# Substitutions in an antibody Fv designed against a TraR/DksA family regulator

The target was a TraR/DksA family transcriptional regulator.

Target sequence: MNSDRLETIRATLLLRQQELQEQARAGAEDEKPVELDQQRVGRLSRMDAMQAQAMSSEIGRRREVELARIGSALGRIDSGDYGYCVRCEEEIGEKRLEIDPAAPLCVDCAQRSENRGR

Starting Fv, numbered sequentially along each chain: VH: EVQLVESGGGLVKPGGSLRLSCAASGFTIISYSMHWVRQTPEKRLEWVATIMPYLGLTYFPDSVKGRFTISRDNAKNSLYLQMNSLRAEDTAVYYCARTVRYASSGIVIPMEVWGQGTTVTVSS VL: DIVMTQTPLSLSVTPGQPASISCKSSQRLLSSNGNNRLNWYLQKPGQSPQLLIYYASDRFSGVPDRFSGSGSGTDFTLKISRVEAEDVGVYYCMQNLDGLYTFGGGTKVEIK

The two are predicted to dock like this:
Amino acid sequence: MNSDRLETIRATLLLRQQELQEQARAGAEDEKPVELDQQRVGRLSRMDAMQAQAMSSEIGRRREVELARIGSALGRIDSGDYGYCVRCEEEIGEKRLEIDPAAPLCVDCAQRSENRGR
Amino acid sequence: EVQLVESGGGLVKPGGSLRLSCAASGFTIISYSMHWVRQTPEKRLEWVATIMPYLGLTYFPDSVKGRFTISRDNAKNSLYLQMNSLRAEDTAVYYCARTVRYASSGIVIPMEVWGQGTTVTVSS
Amino acid sequence: DIVMTQTPLSLSVTPGQPASISCKSSQRLLSSNGNNRLNWYLQKPGQSPQLLIYYASDRFSGVPDRFSGSGSGTDFTLKISRVEAEDVGVYYCMQNLDGLYTFGGGTKVEIK
């Protein structure tokens, strides 16, 4: 993979990282315990607030996973290991990297992880 | 000129711990996948640990997962295997080995350099 | 885990005669990049294992051309066209398809 393509991929990953970090700041505000005024907030409104907090917590978890994937991919660009499967070391297909530039696994290793999960 | 030399083997009681070392020369250990492979008294070869280049992701078979850890010291150019909760079935000769990947061709040549081995005996 | 089955368990070969060793895997070893992730090792008496063949058929540096590997998918063969005294030892196949390496049980090759 040539240096121009690696620079493009790095820029894409850094931009996505910045977006997620900004969302993490806003999400941390949403994940704080909801302070409820029991006299002003009805039972149904309290249920809606708890559901929104649960959704915020799940969104936060997914964001943390994606940030870790991006950080690892940026590290592999820096070390010269980008584009190789972190499990079998075989090349990751270009089509797969175009869809998911943070992908750590080749198609074969990714499919085996899914099959074992079932 | 590439060489791997294992040390740290010995006799240990079941439930004990032991730390193996592998000194590498002729190459920089951080740049390669490094492995521990053991050979049982029945002469079976069993892979037991891998550490990947640079970021150092680690992988283990289920038989040792949670009991063994693999690490490296890049300043000493050395690989380590920490073995805890040892069992009689862990008795073996332990080898360290190197895998090389050629970036230009994408060719992977697995475990193309091996050390001489160090013997671990787990017995009452 | 991918199970690797070698046959025969041992061979006794007259010097200069050919030898053939079979390795079967419990699943296909052909990657989507077209590489058969099957390797052959020799352990001579008193020594550590040494690589002979990678990618099922590629000879490692310094390996004599009397050694050849073949096969694809689940069935692989190592052939020695003319066995020499220095070829005695135990031969192992190994798969490296998904980073969970497994070895065959070994084939002992003896002269006579």

All structures were predicted, and every statement about binding rests on scoring their interfaces rather than on measurement.

## Heavy Pro53Glu + Tyr59Ile

In CDR-H2, heavy Pro53 lay at the edge of target Asp81 and Glu89, while heavy Tyr59 hydrogen-bonded to the backbone of target Val86 and rested against Arg87. Replacing them with glutamate and isoleucine was predicted to be damaging, and the starting design remained the parent sequence. No reliable binding pose emerged. Charge repulsion at position 53 or loss of the tyrosine hydroxyl could have been responsible.

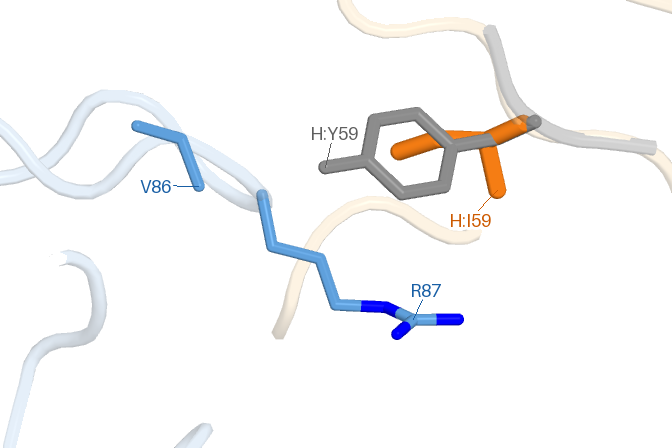
Heavy Tyr59Ile laid onto the earlier pose, with the old side chain in gray, the new one in orange and target Val86 and Arg87 in blue. Only one of the repeated predictions is pictured each time, with dashes for its possible hydrogen bonds; a bond that most other predictions lack is treated as absent in the text.

## Heavy Leu55Gly + Ala103Lys

Heavy Leu55 only grazed target Ser72 and Arg76, and heavy Ala103, in CDR-H3, hydrogen-bonded through its backbone to target Tyr84. The variant with glycine and lysine at these positions scored above the parent sequence and replaced it. Heavy Lys103 bonded to the backbone of target Ser79. Elsewhere, light Leu100 met target Arg87, and light Asn33 lost its bond to the target Glu91 backbone. A long cationic side chain plausibly suited the neighbourhood of target Asp81, although the glycine may also have contributed.

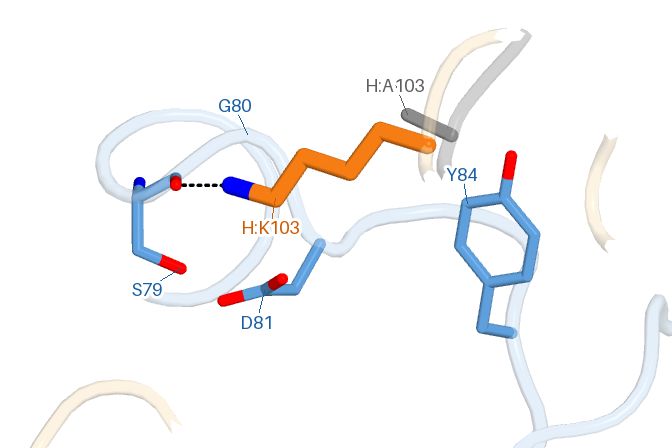
Heavy Ala103Lys with target Ser79, Gly80, Asp81 and Tyr84.

## Heavy Met52Ala + Lys103Tyr

Alanine replaced heavy Met52, which lay across target Val86, Arg87 and Glu89, and tyrosine replaced heavy Lys103, the partner of the target Ser79 backbone. The pair was expected to reduce affinity sharply and was discarded. The complex could not be modelled with confidence. Lost methionine packing and the exchange of a flexible cation for a ring were both possible causes.

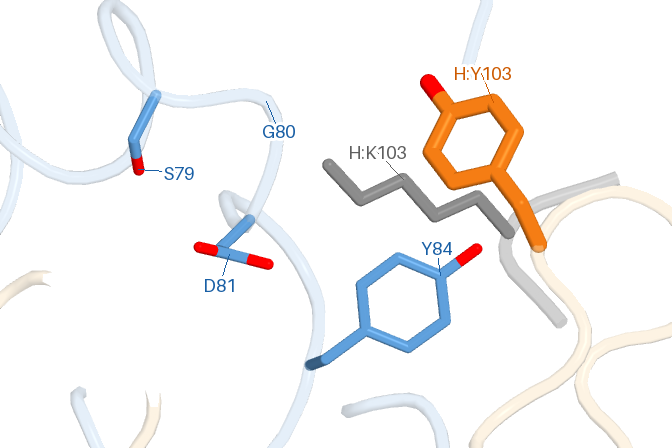
Heavy Lys103Tyr with target Ser79, Gly80, Asp81 and Tyr84.

## Heavy Ser33Asn

Heavy Ser33, in CDR-H1, hydrogen-bonded to target Glu89. With asparagine here, the variant scored below the parent sequence, which was retained. Asparagine kept the bond and added packing on Glu89, and light Asn33 regained the target Glu91 backbone. However, heavy Met52 lost contact with target Glu89, and target Val86 lost both its packing with heavy Leu57 and its bond to heavy Tyr59. The larger amide probably displaced the adjacent CDR-H2 contacts.

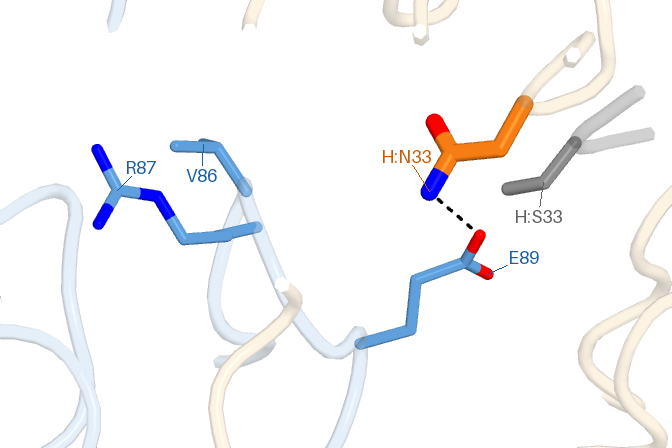
Heavy Ser33Asn with target Val86, Arg87 and Glu89.

## Heavy Val108His + light Asn33Tyr

Heavy Val108 sat against target Glu89 and Glu90, whereas light Asn33, in CDR-L1, then made only marginal contact with target Glu90 and Glu91. Introducing histidine and tyrosine, respectively, was predicted to be severely damaging, and neither was kept. The model gave no dependable placement of the Fv. Either ring may have crowded this acidic loop.

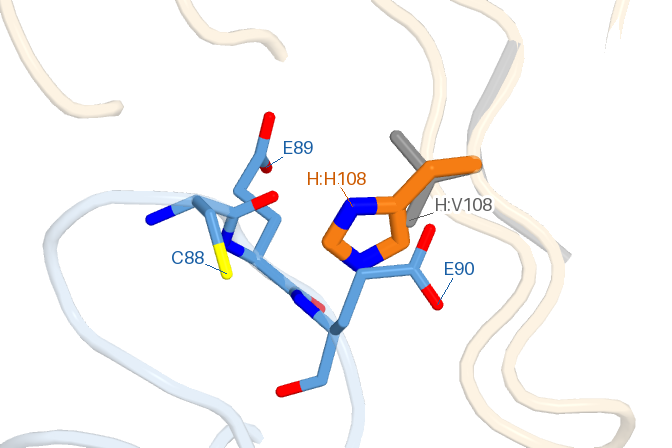
Heavy Val108His laid onto the earlier pose, with target Cys88, Glu89 and Glu90.

## Heavy Leu57Phe

Heavy Leu57 made a hydrophobic contact with target Val86. Its substitution by phenylalanine was expected to enhance affinity greatly, and the variant became the parent sequence. The ring contacted the same valine. Heavy Lys103 now also touched target Gly80, and light Ser31 and Asn33 bonded to target Glu90 and the Glu91 backbone, respectively, while heavy Val108 and light Tyr55 lost contact with Glu90. A broad, rigid ring probably covered the valine better and may have subtly reseated the Fv.

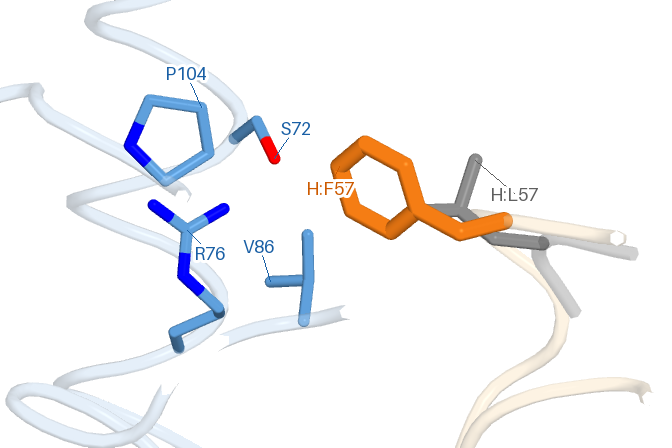
Heavy Leu57Phe with target Ser72, Arg76, Val86 and Pro104.

## Light Ser31Lys

Light Ser31 formed a hydrogen bond with target Glu90. Lysine was predicted to be tolerated, scoring about level with the parent sequence, and was not adopted. It reached target Asp108 to form a salt bridge, and light Tyr55 took up a bond to Glu90. Meanwhile, heavy Lys103 lost target Ser79 and Gly80, and light Asp1 lost its salt bridge with target Arg116. Gains and losses appeared to cancel.

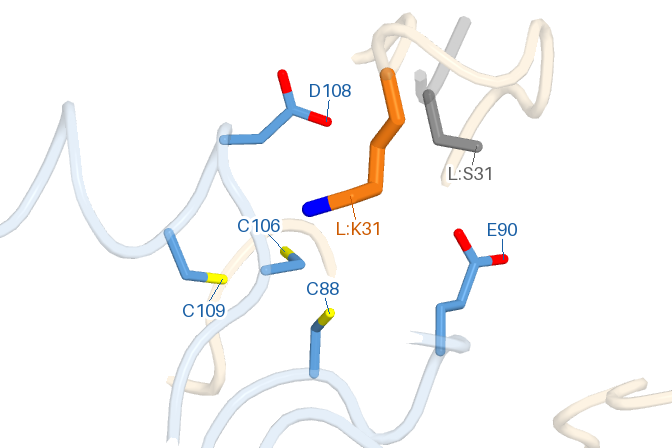
Light Ser31Lys with target Cys88, Glu90, Cys106, Asp108 and Cys109.

## Heavy Pro53Asp

Heavy Pro53, still only brushing target Asp81 and Glu89, was changed to aspartate. This variant scored far below the parent sequence and was set aside. Its new carboxylate lay close to both target acids. Repulsion, perhaps compounded by the loss of proline's rigidity, apparently outweighed new contacts from heavy Tyr54 to target Ser72, Gly75 and Arg76. The same reasoning fitted the earlier variant containing heavy Pro53Glu.

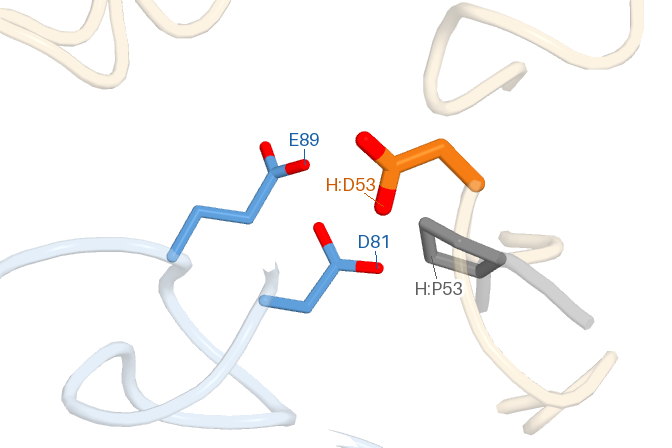
Heavy Pro53Asp with target Asp81 and Glu89.

## Heavy Val108Tyr

Tyrosine replaced heavy Val108, which leaned on target Glu89. The substitution was predicted to be damaging, so valine stayed. The ring still touched Glu89, heavy Arg101 gained a salt bridge to that residue, and light Ser31 added packing on target Glu90. These contacts did not explain the decline, although, as with histidine earlier, a ring may have been too bulky here.

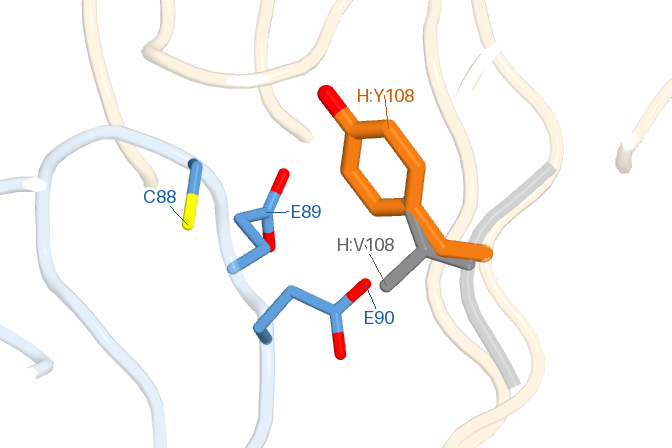
Heavy Val108Tyr with target Cys88, Glu89 and Glu90.

## Light Gly99Glu

Light Gly99, in CDR-L3, scarcely reached target Arg87, Cys88 and Cys109. Glutamate at this position was predicted to be advantageous and entered the parent sequence. It lay along target Arg87 and formed a salt bridge with it, while light Asp1 and Leu100 lost their contacts with target Arg116. Unlike the acids at heavy position 53, this one faced a positive charge, which probably explained the gain.

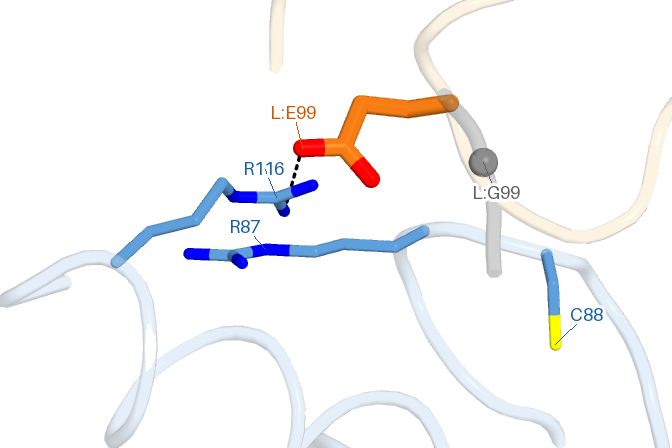
Light Gly99Glu with target Arg87, Cys88 and Arg116.

## Heavy Lys103Trp + light Arg37His

Heavy Lys103 contacted target Ser79, Gly80 and Tyr84, and light Arg37 bonded to the target Cys88 backbone while forming a salt bridge with Glu90. A large reduction in affinity was expected when they became tryptophan and histidine, and the parent sequence stood. The pose was too uncertain to interpret. Both substitutions removed a cation from beside an acidic surface, but their effects could not be separated.

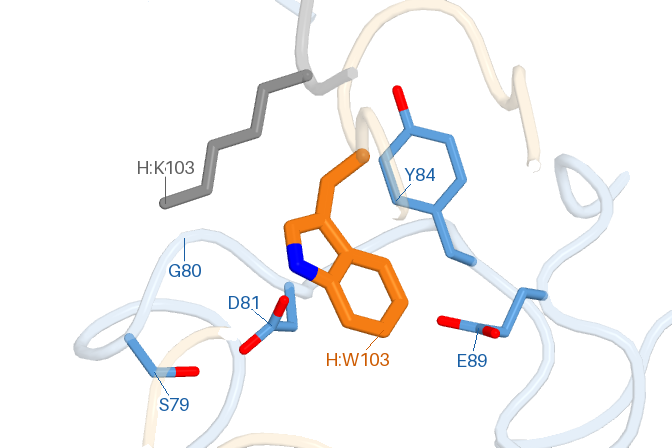
Heavy Lys103Trp laid onto the earlier pose, with target Ser79, Gly80, Asp81, Tyr84 and Glu89.

## Heavy Phe57Glu

Heavy Phe57, which covered target Val86, was exchanged for glutamate. The variant scored below the parent sequence and was dropped. Glutamate still touched the valine, so the difference probably lay in the quality of the contact, a charged side chain being a poorer partner for a nonpolar one.

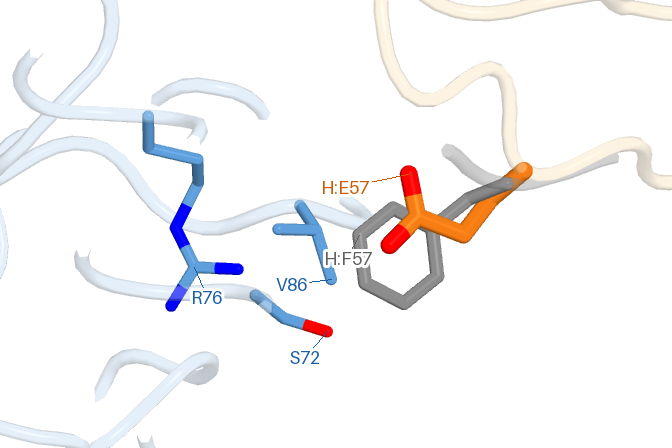
Heavy Phe57Glu with target Ser72, Arg76 and Val86.

## Heavy Tyr54Phe + Phe57Ser

Heavy Tyr54 rested on target Ser79, and heavy Phe57 on target Val86. Changing them to phenylalanine and serine was expected to reduce affinity, and the pair was not carried forward. Heavy Phe54 preserved the Ser79 contact, but heavy Ser57 had no consistent partner. Uncovering the valine was the likelier cause, though removal of the tyrosine hydroxyl was not tested alone.

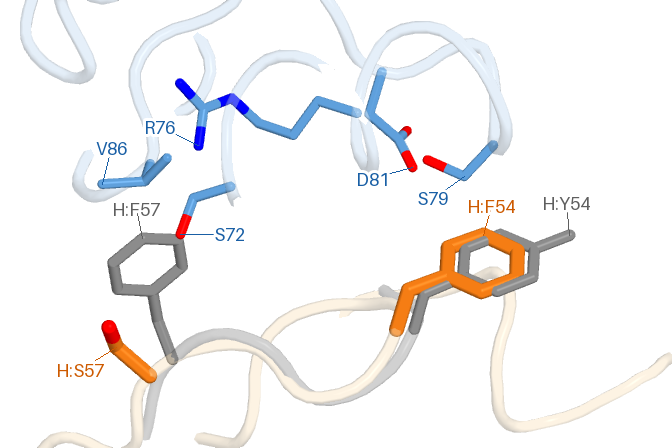
Heavy Tyr54Phe + Phe57Ser with target Ser72, Arg76, Ser79, Asp81 and Val86.

## Light Asn33His

Light Asn33 hydrogen-bonded to target Glu90 and the backbone of Glu91. Histidine in its place was predicted to be highly damaging and was rejected. It nevertheless preserved these bonds and packed against Glu90. Light Asn35 lost its own packing on that glutamate, and light Leu100 regained target Arg116. Such modest changes did not account for the size of the drop, though a ring may have fitted this loop poorly, consistent with the earlier tyrosine variant.

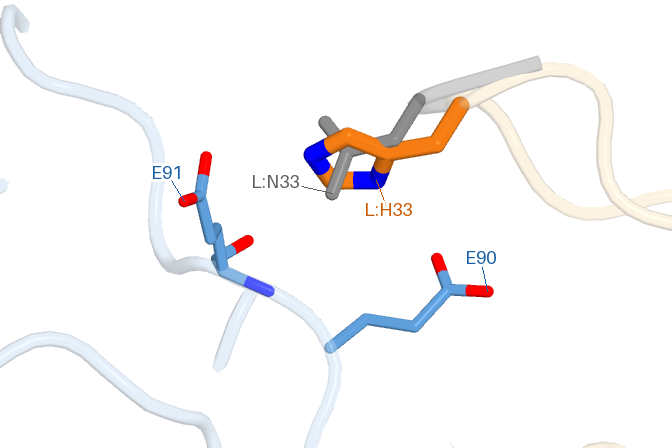
Light Asn33His with target Glu90 and Glu91.

## Heavy Lys103His

Heavy Lys103 bonded to the target Ser79 backbone, lay against Gly80 and used its own backbone to bond to Tyr84. The histidine variant scored below the parent sequence, leaving lysine in place. Histidine kept the Tyr84 bond but bonded to the backbone of Gly80 instead of Ser79. Its shorter reach and largely neutral charge probably suited the site less well, in keeping with the paired variants that placed tyrosine or tryptophan here.

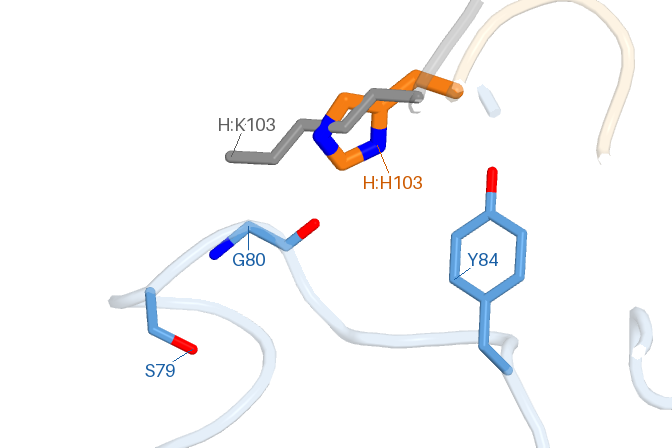
Heavy Lys103His with target Ser79, Gly80 and Tyr84.

## Heavy Leu55Gly + Leu57Phe + Ala103Lys + light Gly99Glu

The best design overall combined these substitutions. It scored far above the starting Fv, and its interface was predicted with confidence.

Final sequence: VH: EVQLVESGGGLVKPGGSLRLSCAASGFTIISYSMHWVRQTPEKRLEWVATIMPYGGFTYFPDSVKGRFTISRDNAKNSLYLQMNSLRAEDTAVYYCARTVRYKSSGIVIPMEVWGQGTTVTVSS VL: DIVMTQTPLSLSVTPGQPASISCKSSQRLLSSNGNNRLNWYLQKPGQSPQLLIYYASDRFSGVPDRFSGSGSGTDFTLKISRVEAEDVGVYYCMQNLDELYTFGGGTKVEIK

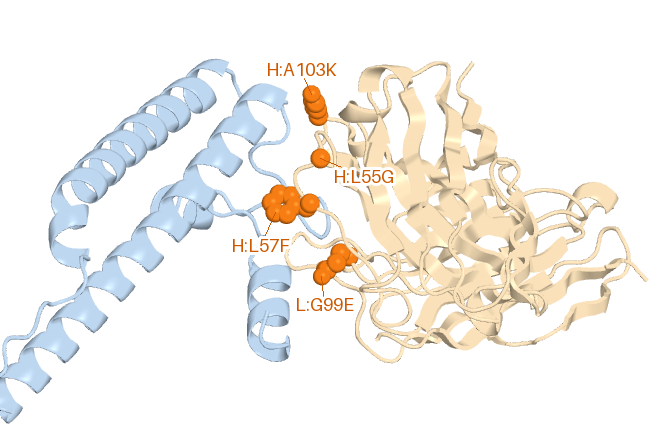
The final complex, with the target in pale blue, the binder in pale orange and side chains that differ from the start as orange spheres.

On the heavy chain, the predictions favored nonpolar cover for target Val86, best supplied by Phe57 alongside Tyr59. They also favored a long, flexible cation at heavy position 103, reaching the target Ser79 backbone while heavy Arg101 paired with target Asp81. Target Glu89 was held by heavy Met52 and by compact side chains at heavy Ser33 and Val108.

On the light chain, the favored design surrounded target Glu90 with hydrogen-bond donors from Ser31, Asn33, Asn35 and Arg37, with light Ser32 engaging target Asp108. Its acids faced arginines: light Glu99 paired with target Arg87, and light Asp98 with target Arg112 and Arg116.

The predictions disfavored acids at heavy positions 53 and 57, a larger amide at heavy position 33, and rings at heavy positions 103 and 108 or light position 33. Replacing heavy Met52, heavy Tyr59 or light Arg37, or shrinking heavy Phe57 to serine, also appeared unfavorable, although that evidence came only from paired substitutions.